# Antibody variants against a Katanobacteria ester cyclase

Target, an ester cyclase from Katanobacteria: MEPEKLKGIIRSYIEAINKNDPRALDGFFAPNLRTHTLPTGYPRGTEGLKTLISTYQKAFTNFKLKVDDIITEGDTVVVLWSATGKHTDDFMGARATGSALSIAGCSVYKISRDGKITDHWNFINQLDVLKQLGVDVEELQRMPAFA

Starting Fv, numbered sequentially along each chain: VH: EVQLQQSGPELVKPGASVKMSCKASGYFILWYDMHWVKQKPGQGLEWIGYINPFYGKIKYNEKFKGKATLTSDKSSSTAYMELSSLTSEDSAVYYCARSSSMNYWGQGTLVTVSA VL: DIVMTQSPATLSVTPGDRVSLSCRASQSVEDTLHWYRQKSHESPRLLIKYAEFRESGIPSRFSGSGSGSDFTLSINSVEPEDVGVYYCQNDYNGIITFGSGTKLEIK

All structures and binding outcomes here are computed predictions, not measurements.

## CDR-H1 and CDR-H2

The first design is VH Y32H + Y55F. In the parent, the best design so far, VH Y32 rests against target D90 and VH Y55 against target M143. The result is a predicted gain, and both mutations stay. VH H32 still meets D90, while VH F55 reaches target G93, V135, E139, R142 and M143. Losing the hydroxyl may help the ring settle on this partly nonpolar patch, though either mutation could be responsible.

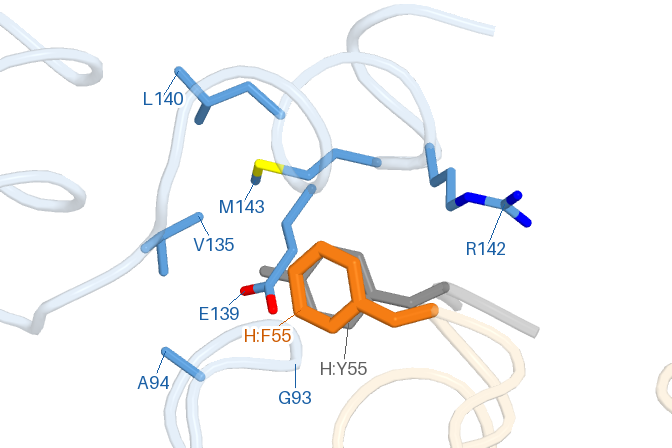
VH Y55F near target G93, V135, E139, R142 and M143, with the old side chain gray, the new one orange and the target blue. These views use one predicted model apiece and draw its polar contacts as dashes; the description keeps to bonds found in a majority of the models.

VH Y50F removes the hydroxyl from a ring lying against target R95. This brings a predicted loss, so the tyrosine stays. The phenylalanine still touches R95, and the contacts leave the loss unexplained.

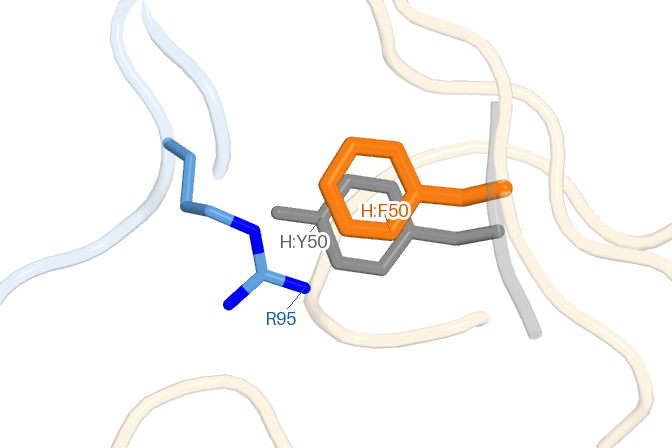
VH Y50F beside target R95.

## Around target K86, T88 and D89

VH S101I + VL T32H changes a CDR-H3 serine that hydrogen-bonds to target D89 and a CDR-L1 threonine with no lasting target contact. A large predicted loss follows, and the parent stands. The complex cannot be modelled reliably, plausibly because isoleucine offers the carboxylate a hydrocarbon in place of a hydroxyl.

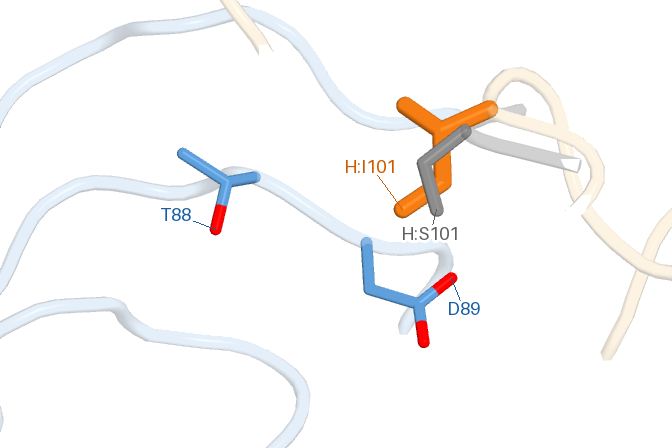
VH S101I near target T88 and D89.

VL F53D replaces a CDR-L2 ring that leans on target T61 and K86. It is dropped after a large predicted loss, with no dependable binding geometry. Aspartate could in principle pair with the lysine, but the ring's broad surface apparently matters more.

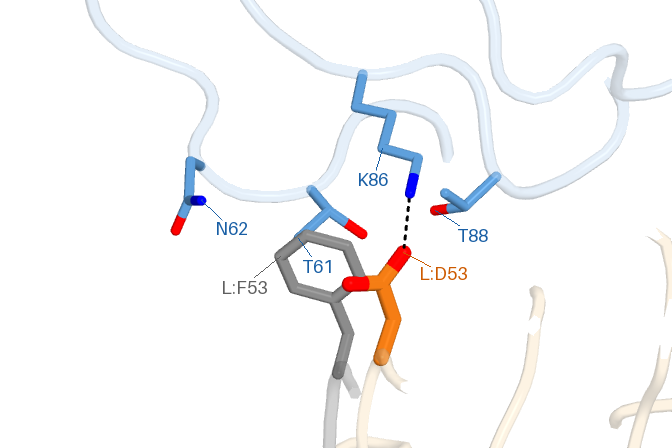
VL F53D near target T61, N62, K86 and T88.

VH F55Y + VL Y50T + VL F53N restores the hydroxyl beside target M143 and removes two CDR-L2 rings. VL Y50 covers target K86, T88, A96 and G98, and VL F53 covers T61 and K86. The predicted loss is large, and the parent is kept. No clear placement emerges, probably because small polar residues cannot fill the space of those rings.

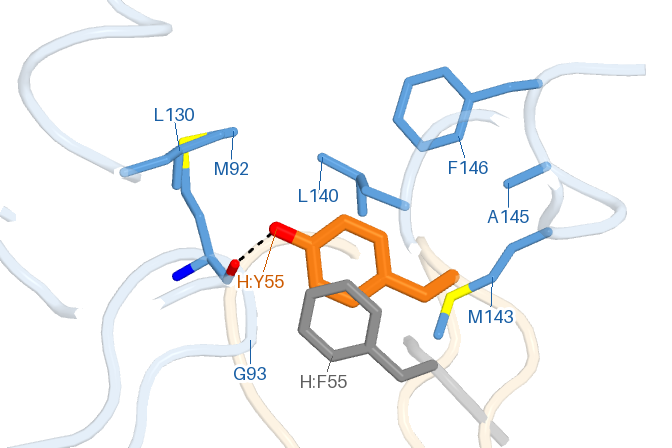
VH F55Y near target M92, G93, L140 and M143.

## CDR-H1

VH F28Y adds a hydroxyl to the ring touching target G41 and Y42. Predicted binding is essentially unchanged, and the mutation is not adopted. The tyrosine holds no steady contact, suggesting that this ring contributes little.

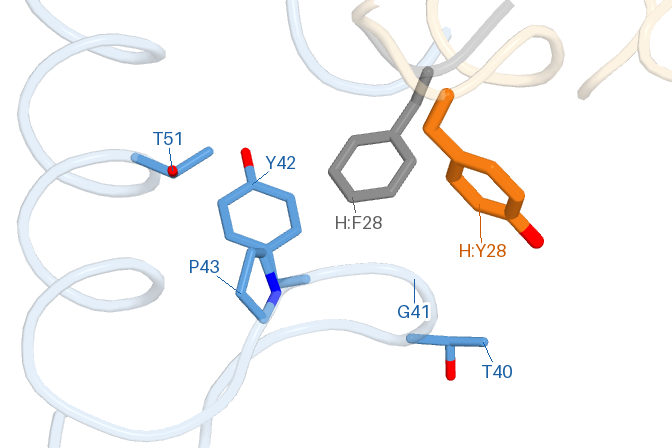
VH F28Y near target G41, Y42, P43 and T51.

Next comes VH L30M + W31F + D33T. VH L30 grazes target G93, and VH W31 contacts target P39, Y42 and M92, with a backbone hydrogen bond to G93. VH D33 forms a salt bridge with target R95 but sits near the like charge of target D90. A predicted gain makes this the new parent. VH M30 still only grazes G93, and VH F31 keeps the old contacts except P39. VH T33 gives up the salt bridge, stays against R95 and adds a hydrogen bond to D90. Relief of charge repulsion is a likely contributor, although no mutation is tested alone.

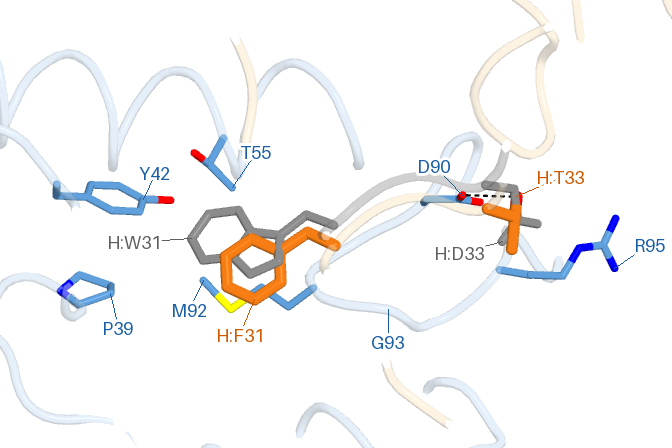
VH W31F + D33T near target Y42, D90, M92, G93 and R95.

## The loops around target K86 to G98

In VH F55R + VH S100Y + VL Y50W, all three side chains grow. VH F55 touches target G93 and V135, VH S100 hydrogen-bonds to target D90 and the A96 backbone, and VL Y50 spans target K86, T88, A96 and G98. The design is set aside with a large predicted loss. VH R55 forms a salt bridge with target E139, and VL W50 keeps much of the old footprint, but VH Y100 loses the serine's hydrogen bonds. VH T33 and Y50 also leave target R95, so added bulk may be disturbing the central fit.

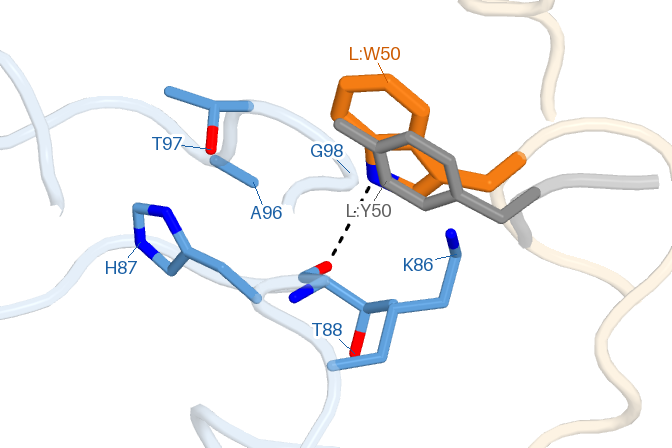
VL Y50W near target K86, T88, A96, T97 and G98.

VH H32L + VL Y50A replaces the histidine against target D90 and trims the CDR-L2 tyrosine to a methyl. The predicted loss is large, leaving the parent in place. The model finds no convincing complex, perhaps because alanine uncovers target T88 and A96 while leucine is a poor neighbour for an acid.

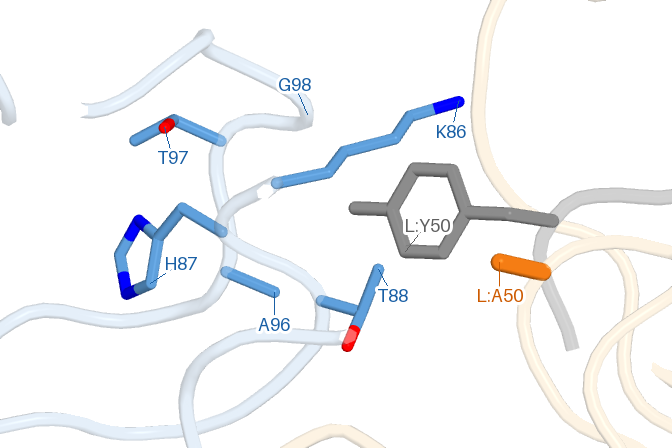
VL Y50A near target K86, T88, A96 and G98.

VH S100K + VL Y50Q + VL I96L alters the serine bonded to target D90 and A96, the same tyrosine, and a CDR-L3 residue that brushes target R95. This gives a large predicted loss and is discarded. Its position on the target is uncertain. Lysine might suit the nearby acids, but is probably too long for the serine's niche, and glutamine lacks the tyrosine's flat face.

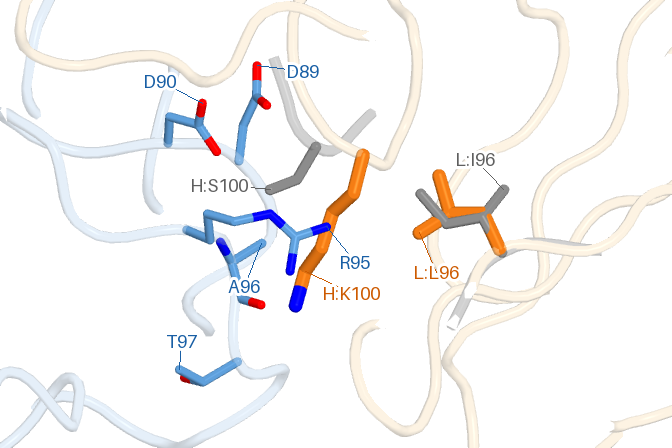
VH S100K + VL I96L laid onto the parent's pose, near target D89, D90, R95 and A96.

VH N52S + VH S99P + VL K49L changes three contacts: VH N52 hydrogen-bonds to the target G93 backbone, VH S99 lies against target D90, and framework VL K49 hydrogen-bonds to target T88. The parent remains after a large predicted loss. With no trustworthy structure, the cause could be lost hydrogen bonds or a proline distorting CDR-H3.

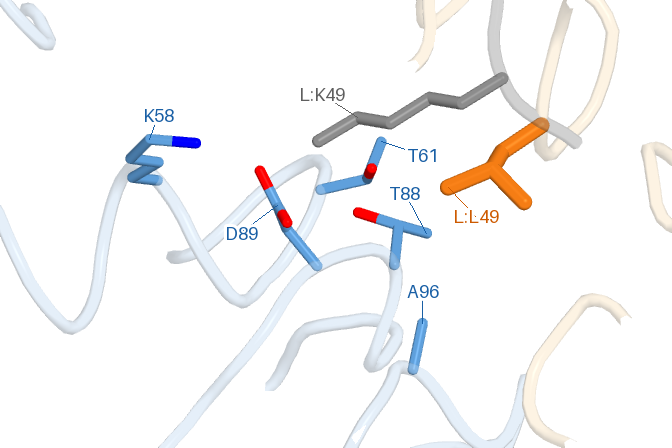
VL K49L near target K58, T61, T88 and D89.

VH F28I + VH F31I + VL Y50L makes three aromatic residues aliphatic. The VH pair flanks target Y42, and the VL tyrosine lies over target T88 and A96. Here the prediction is a large loss, with no settled complex, and nothing is retained. Every replacement of VL Y50 has accompanied such a loss, which implicates it, though always alongside other mutations.

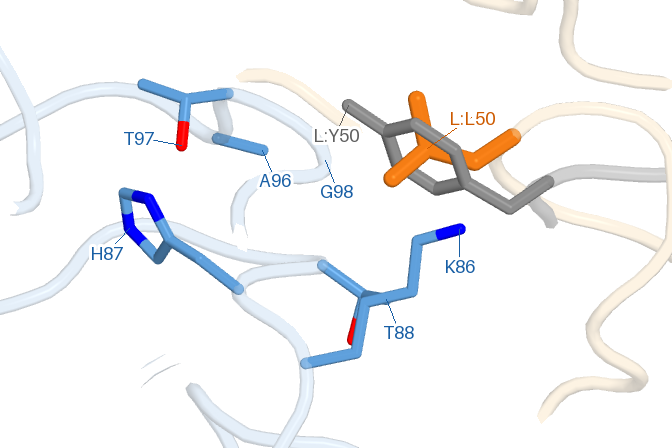
VL Y50L near target K86, T88, A96 and G98.

## Around target Y42 and M143

VH F54M replaces a CDR-H2 ring touching target M92, G93 and M143. It yields a predicted gain and joins the parent. The methionine contacts target G93, M143 and F146. Meanwhile VH M30 reaches target P144, and VH S99 hydrogen-bonds to target D89 and D90. A flexible nonpolar chain may fit this surface better than a rigid ring.

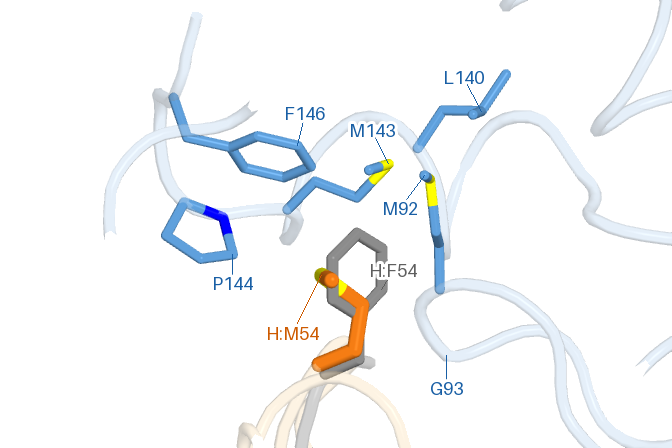
VH F54M near target M92, G93, M143, P144 and F146.

VH F28I + VH F31D + VL T32H changes the ring on target G41 and Y42, the ring on target Y42 and M92, and the threonine without a steady partner. All three are carried forward with a predicted gain. VH I28 meets target Y42 and T51, VH D31 keeps its predecessor's contacts and adds a hydrogen bond to Y42, and VL H32 skims target T97. VH M54 trades target F146 for M92, and VH S99 loses its new hydrogen bonds. The bond to Y42 may explain the gain, but it is not isolated. Since VH F28I and VL T32H are tolerated here, their earlier companions look likelier to have caused those losses.

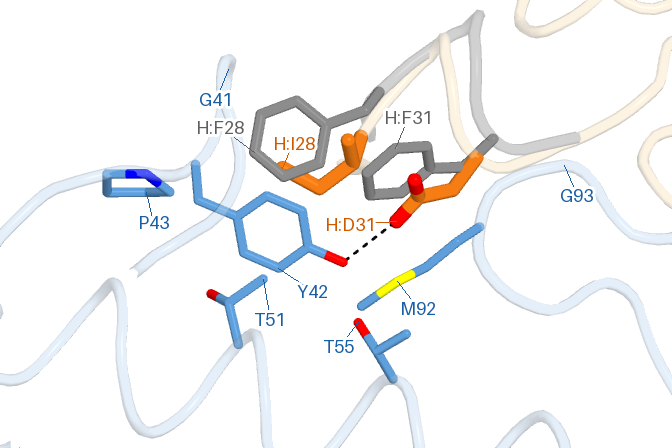
VH F31D + F28I near target G41, Y42, T51 and M92.

VH D31F + T33S + Y50M changes the aspartate bonded to target Y42 and two residues lying against target R95. The outcome is a predicted loss, so the parent holds. VH F31 reaches target F146 but lacks the bond to Y42. VH S33 keeps its hydrogen bonds to target D90, yet neither it nor VH M50 touches R95. Either deficit could account for the loss.

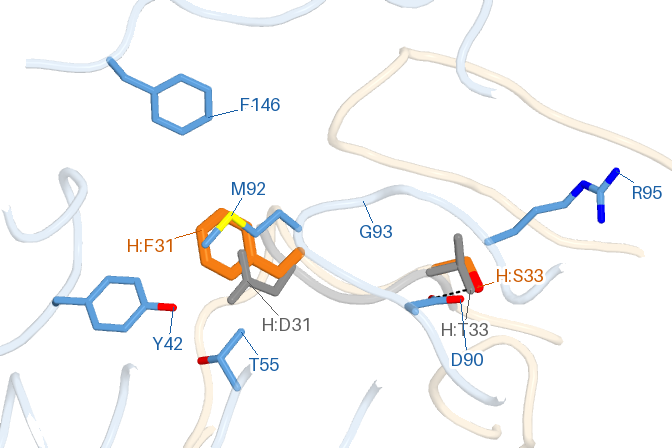
VH D31F + T33S near target Y42, D90, R95 and F146.

## The whole interface

The best design carries VH F28I + L30M + W31D + Y32H + D33T + F54M + Y55F and VL T32H. It shows a large predicted gain over the start, with a confidently modelled interface.

Its sequence: VH: EVQLQQSGPELVKPGASVKMSCKASGYIIMDHTMHWVKQKPGQGLEWIGYINPMFGKIKYNEKFKGKATLTSDKSSSTAYMELSSLTSEDSAVYYCARSSSMNYWGQGTLVTVSA VL: DIVMTQSPATLSVTPGDRVSLSCRASQSVEDHLHWYRQKSHESPRLLIKYAEFRESGIPSRFSGSGSGSDFTLSINSVEPEDVGVYYCQNDYNGIITFGSGTKLEIK

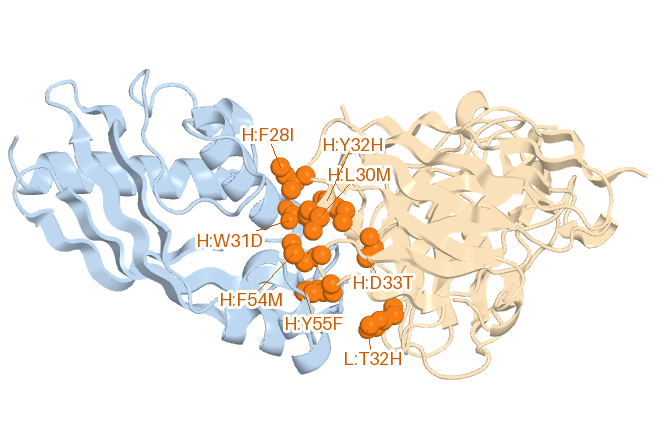
The final complex, with the target pale blue, the binder pale orange and side chains that differ from the start as orange spheres.

The predictions favor small, neutral hydrogen-bonding residues against target D89 and D90: VH T33, S100, S101 and N103. They favor tyrosine at VH 50 beside target R95, and aromatic rings at VL 50 and 53, specifically tyrosine and phenylalanine, over target T61, K86, T88 and A96. Around target G93 and M143, they favor nonpolar VH M54 and F55, while VH D31 supplies a hydrogen bond to target Y42. The polar contacts of VH N52 and VL K49 also appear worth keeping.

The predictions argue against bulky residues at VH 100 and 101, replacing either CDR-L2 ring, or trading close fit for a possible salt bridge. Most of these preferences come from combined mutations, and the most direct evidence is for VH Y50, VH M54 and VL F53.